Researcher: An aspartate just beyond the end of a strand marks the site on our target, a DUF397 domain-containing protein from Thermomonosporaceae.

Target sequence: MKNARTAELERDFPAWMVWVSRQGACWGAVRRDPKSNLTPTVIADSEDELRAALAVQPSGGELSR

Starting nanobody, numbered sequentially rather than by an antibody scheme: EVQLVESGGGLVQPGGSLRLSCAASGFTISDYKMSWVRQAPGKGLEWIGRIDKDGITPFNPSLESLVTISRDNSKNTLYLQMNSLRAEDTATYYCARSDSGVFMVTPDRGGDVWGQGTTVTVSS

The two are predicted to dock like this:
């Protein structure tokens, strides 16, 4: 399902679509534009664990200097 | 030695149902989070769902109405029941054991334990 917390994660990590299970026990993120050498999906037990996992993932389209 | 072996794949007509099995050896499946993952021809890995140690079964929202996951601890076996199958459900189906609270569904299959897969073909 989608709610304010999944929307906040998607704002912070726009390369990912985020959802949470109906029981709240499982958080998932699916890469919107997957590349063959990048992780397409991350499954975590909490919002905090998912956030930490996404923070170390390549964004795929982000420009940096 | 730790192993996962999937079985039960085959040819099925659209609208049909199929139950896949994943026999585990070398560990007790109820001590771990166990996942089903699939890969359609020419596509990336897609996480289907899991069964947690306490028996709760979270699913990928896009598949939630079509699948159920169960286990039989006396047989150390994980099951995936699929209903109302469509041609797009044609894929190789894998079971996987996760060792942490985060499961990276990665093409190289990292440090998690995966089976060899069983192939399901949905075709008239």
């Amino acid at each position: 399902m989608k709610n304010a917390r999944t929307a906040e994660l998607e704002r912070d990590f726009p390369a990912w679509m985020v959802w949470v299970s109906r029981q709240g026990a499982c958080w998932g993120a699916v890469r919107r534009d997957p590349k063959s050498n990048l992780t397409p999906t991350v499954i975590a037990d909490s919002e905090d664990e998912l956030r930490a996992a996404l923070a170390v993932q390549p964004s795929g389209g982000e420009l940096s200097r | 030695e730790v192993q996962l072996v999937e079985s039960g794949g085959g040819l099925v007509q659209p609208g049909g149902s199929l139950r896949l099995s994943c026999a585990a050896s070398g560990f007790t499946i109820s001590d771990y989070k166990m996942s089903w993952v699939r890969q359609a021809p020419g596509k990336g890995l897609e996480w289907i769902g899991r069964i947690d140690k306490d028996g709760i079964t979270p699913f990928n929202p896009s598949l939630e109405s079509l699948v159920t996951i169960s286990r039989d601890n006396s047989k150390n076996t994980l099951y995936l029941q699929m209903n109302s199958l469509r041609a797009e459900d044609t894929a190789t189906y894998y079971c996987a054991r996760s060792d942490s609270g985060v499961f990276m569904v990665t093409p190289d299959r990292g440090g998690d334990v995966w089976g060899q897969g069983t192939t399901v073909t949905v075709s008239s």

How do they meet?

Modeller: Every structure and outcome here is computed, with nothing measured experimentally. That aspartate, D45, forms salt bridges with binder K33 and R50. CDR3 pairs its backbone with target T41, I43 and D45, while framework W47 rests against target W19, C26 and I43. This design is our first reference.

Researcher: What does G101A do in CDR3?

Modeller: Predicted binding is stronger, and this variant becomes the reference. Alanine keeps the backbone hydrogen bond to target D45 and adds packing against D45 and E49, so its methyl group probably fills a small gap.

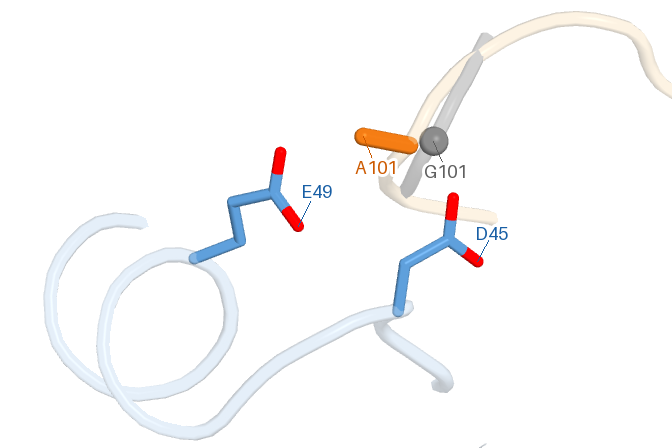
G101A beside target D45 and E49, with the old side chain gray, the new one orange and target residues blue. The close-ups each come from a single predicted structure, whose polar contacts are dashed; a bond that most other predictions lack is treated as absent in the text.

Researcher: And A101R/V102F?

Modeller: The pair comes out behind in the prediction. R101 keeps the backbone bond but stops packing against target D45, and forms no salt bridge despite the nearby acids. F102 trades target E49 for A44 while retaining A53. Either mutation could be responsible.

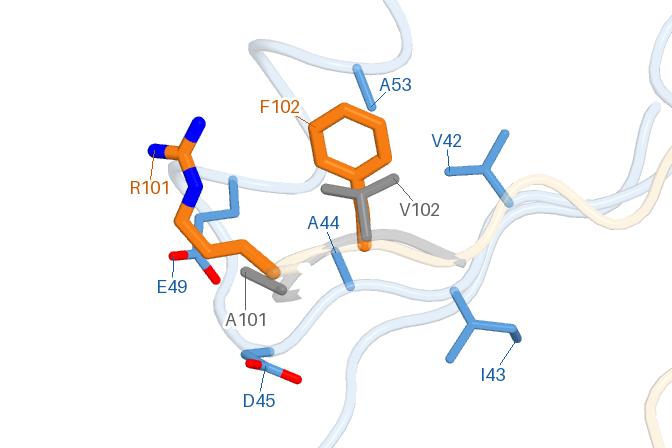
A101R/V102F near target A44, D45, E49 and A53.

Researcher: What about R50V/V102W, spanning CDR2 and CDR3?

Modeller: It is predicted to bind far more weakly. In the reference, R50 pairs with target D45 and hydrogen-bonds to the A25 backbone, which a valine side chain cannot do. The variant cannot be placed reliably, so its contacts are unknown.

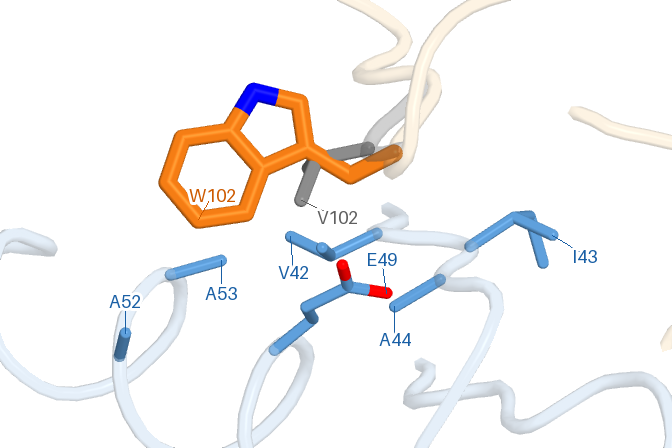
V102W near target A44, E49 and A53.

Researcher: Further along CDR3, how does V105N fare?

Modeller: It is predicted to destabilize the complex. Asparagine keeps both the backbone bond and the packing with target T41, though binder V102 loses touch with target E49. Valine favors extended strands and may suit this pairing better than polar asparagine.

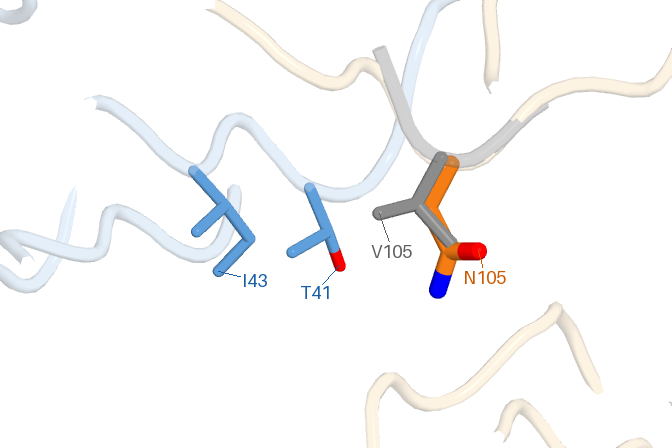
V105N beside target T41 and I43.

Researcher: And two aromatics, V102W/V105Y?

Modeller: Predicted binding is weaker. W102 reaches target A44 and V56 but leaves E49, and Y105 shifts its packing from target T41 to I43. Binder A101 also stops packing against D45. The rings may be too bulky to sit as the valines do.

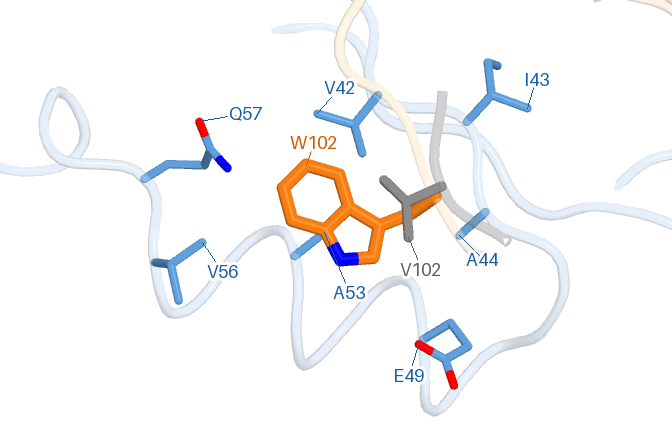
V102W among target A44, E49, A53 and V56.

Researcher: What does R50V do alone?

Modeller: This variant is predicted to bind more weakly. The salt bridge to target D45 and the bond to A25 vanish, and valine only grazes C26. Arginine's charge and reach both seem useful. The larger drop with R50V/V102W suggests that tryptophan adds its own cost there.

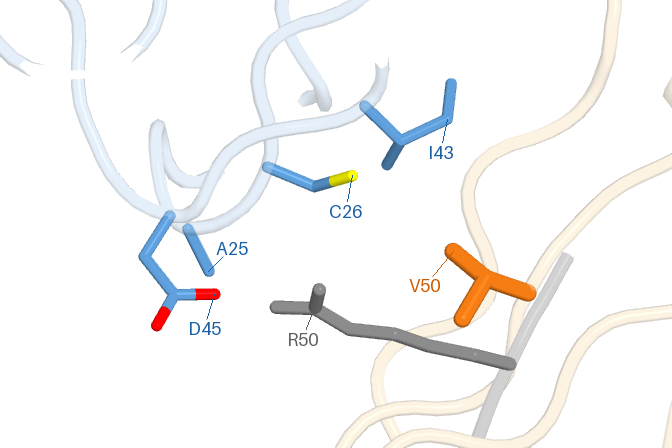
R50V near target A25, C26 and D45.

Researcher: How about R50L/P58L/F103W?

Modeller: It comes out behind in the prediction. L58 extends its packing from target C26 to W19 and S21, W103 leans on target I43, and binder F59 gains a backbone hydrogen bond to W19. But L50 keeps only C26, and binder A101 loses target E49. The added contacts apparently cannot offset the losses, which include arginine's polar bonds.

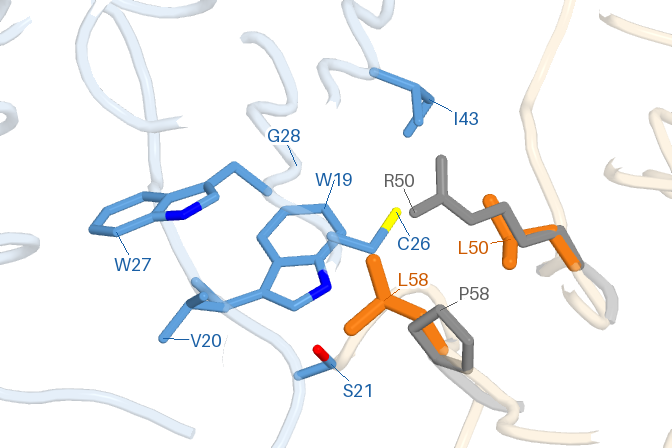
P58L and R50L near target W19, S21 and C26, with the old binder laid onto the new pose.

Researcher: What happens with P58A/M104L?

Modeller: The pair is predicted to stabilize the complex, and joins G101A in the reference. A58 in CDR2 touches target C26 as proline does, while L104 in CDR3 keeps target V42 and gives up A53. These contacts don't explain the gain, and neither mutation can take the credit alone.

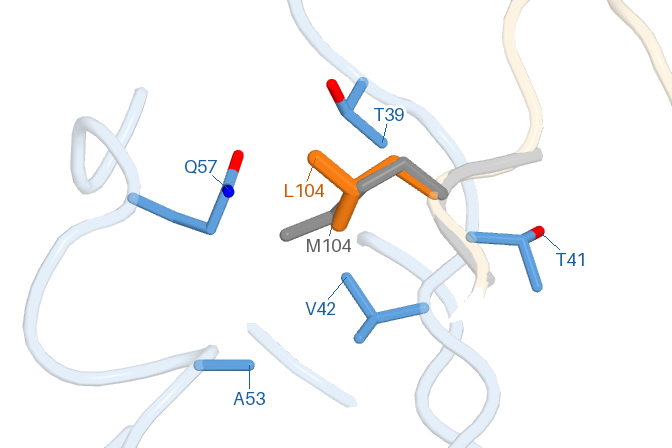
M104L near target T39, V42 and A53.

Researcher: And F103L/V105I/G111E, all in CDR3?

Modeller: Predicted binding is much weaker. The backbone bonds to target I43 and T41 survive, and position 111 has no lasting target contact before or after. The lost ring, the extra bulk or a less flexible loop could each matter, but the contacts don't say which.

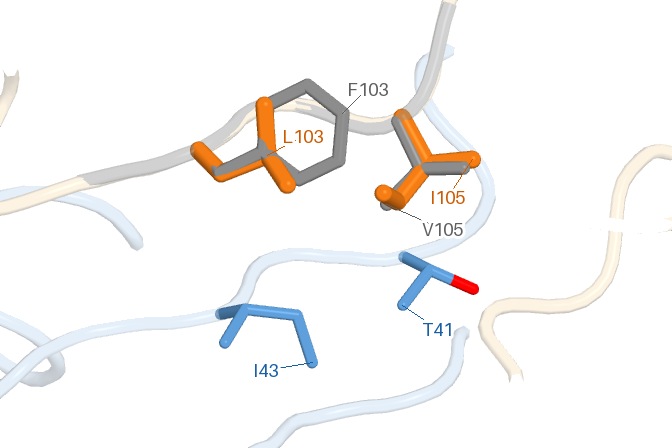
V105I and F103L beside target T41 and I43.

Researcher: What of A58S/R109Y?

Modeller: Predicted binding is essentially unchanged, so the reference stays. Serine, also small, meets target C26 as alanine does. R109 in CDR3 only brushes target T39, so little seems lost when tyrosine makes no lasting contact.

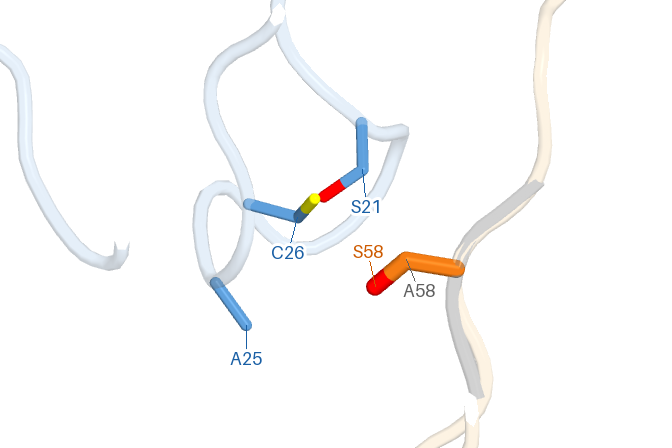
A58S near target S21, A25 and C26.

Researcher: How does A58V/F59L/F103I compare?

Modeller: It comes out far behind in the prediction. V58 still meets target C26 and I103 keeps its backbone bond to I43, but position 59 loses a faint contact with target W19, and binder R50 loses its bond to A25. A disturbed CDR2, the missing ring at 103, or both may be the cause.

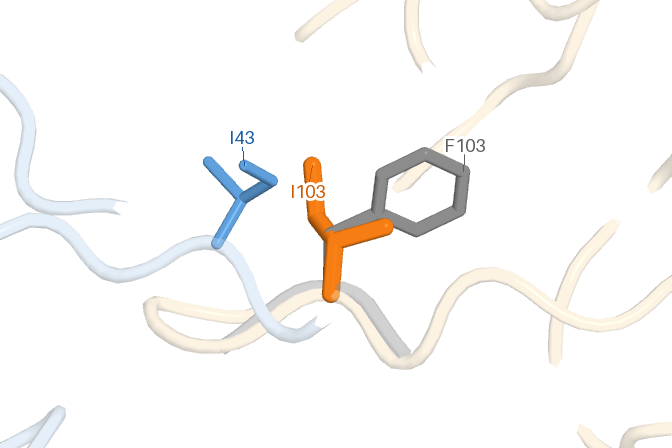
F103I beside target I43.

Researcher: And A101G/F103L/D108N?

Modeller: This variant is predicted to bind much more weakly. Glycine gives up packing against target D45 and E49, and binder V102 loses E49 and A53, although the backbone bonds hold. Position 108 has no persistent target contact either way. All three variants with an aliphatic residue at 103 fall sharply, which implicates the ring without isolating it.

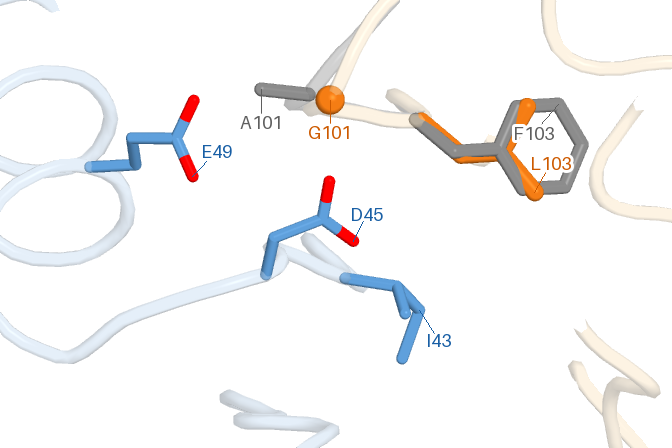
A101G and F103L near target I43, D45 and E49.

Researcher: What about I29F/S98H/A101G, across CDR1 and CDR3?

Modeller: It is predicted to bind more tightly and becomes the reference. Position 29 stays off the target, H98 lightly touches target I43, and glycine again gives up alanine's packing. Elsewhere, binder F103 now rests against I43, and W47 trades target C26 for T41. F29 or H98 may reseat the binder enough to make the methyl at 101 dispensable.

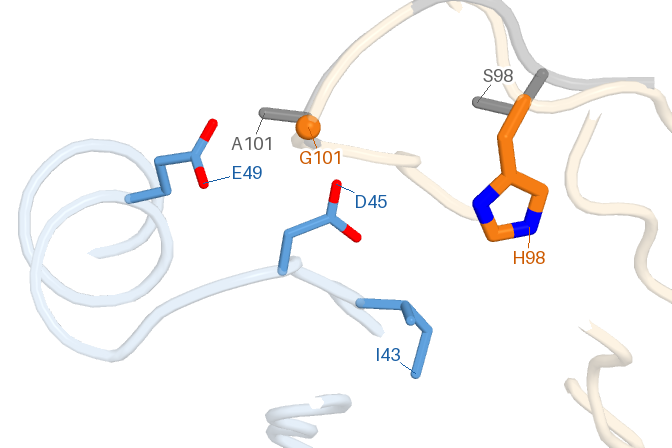
A101G and S98H near target I43, D45 and E49.

Researcher: What does F59L/V105I do?

Modeller: It is predicted to destabilize the complex greatly. L59 still skims target W19 and I105 keeps its contacts with T41, but binder W47 loses T41. Isoleucine might crowd that spot, or F59 might support CDR2. Each mutation also appears in another sharply weaker prediction, never alone.

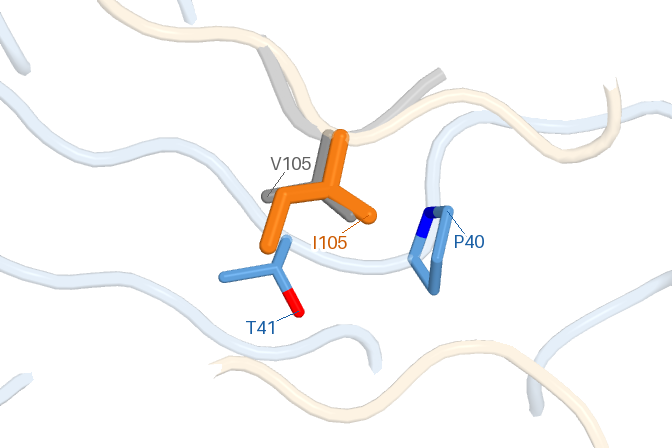
V105I beside target P40 and T41.

Researcher: And T106N in CDR3?

Modeller: It comes out about level in the prediction, and the reference keeps threonine. Asparagine preserves the hydrogen bond to target T39 but not the packing against it, suggesting that this packing contributes little.

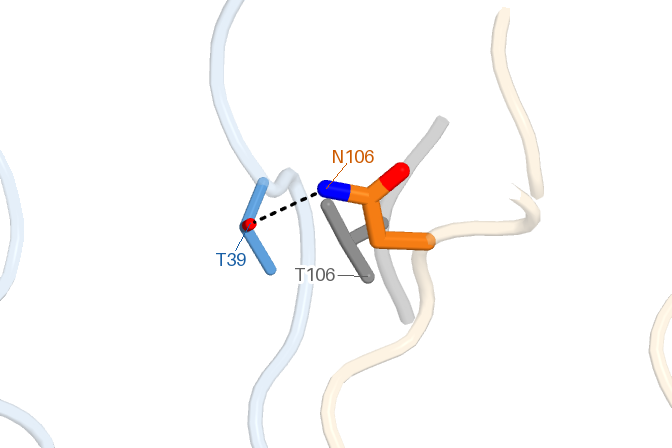
T106N beside target T39.

Researcher: How does R50I/G101H fare?

Modeller: Predicted binding is weaker. H101 adds a hydrogen bond to target D45 and packs against D45 and E49, while packing on target T39 passes from binder T106 to L104. I50, however, loses the D45 salt bridge and the A25 bond and scarcely reaches C26, which probably outweighs those additions.

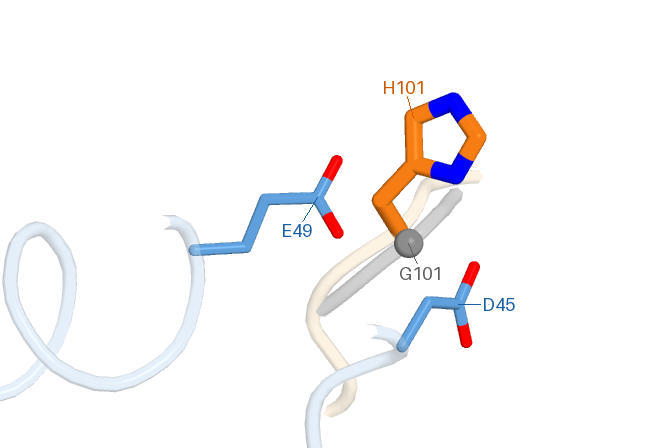
G101H beside target D45 and E49.

Researcher: Which design is best overall?

Modeller: The one carrying I29F/P58A/S98H/M104L, with glycine back at 101. It is predicted to bind far more tightly than the start, with a confidently modelled interface.

Its sequence: EVQLVESGGGLVQPGGSLRLSCAASGFTFSDYKMSWVRQAPGKGLEWIGRIDKDGITAFNPSLESLVTISRDNSKNTLYLQMNSLRAEDTATYYCARHDSGVFLVTPDRGGDVWGQGTTVTVSS

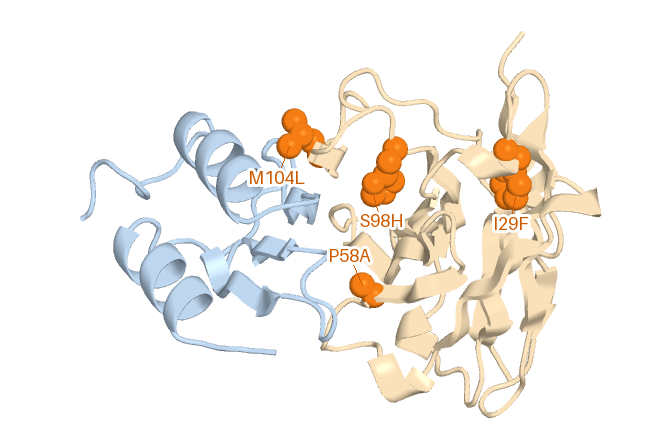
The whole final complex, target pale blue and binder pale orange, with side chains that differ from the start as orange spheres.

Researcher: So what does this target want from a binder?

Modeller: The predictions favor a CDR3 whose backbone at 101, 103 and 105 pairs with target D45, I43 and T41. Along it, they favor a small residue at 101, valine at 102 and 105, phenylalanine at 103, and a hydrogen-bonding side chain at 106 for target T39. Leucine at 104, against target V42, does well alongside a small residue at 58, against C26.

Around that strand, the favored design keeps K33 and R50 paired with target D45, W47 and P61 against W19, and E64 paired with R22, though of these only R50 is varied. The predictions argue against a hydrophobic replacement for R50 or asparagine at 105. Less certainly, since these mutations come only in combinations, they disfavor aromatics at 102, aliphatics at 103, larger residues at 105 and leucine at 59.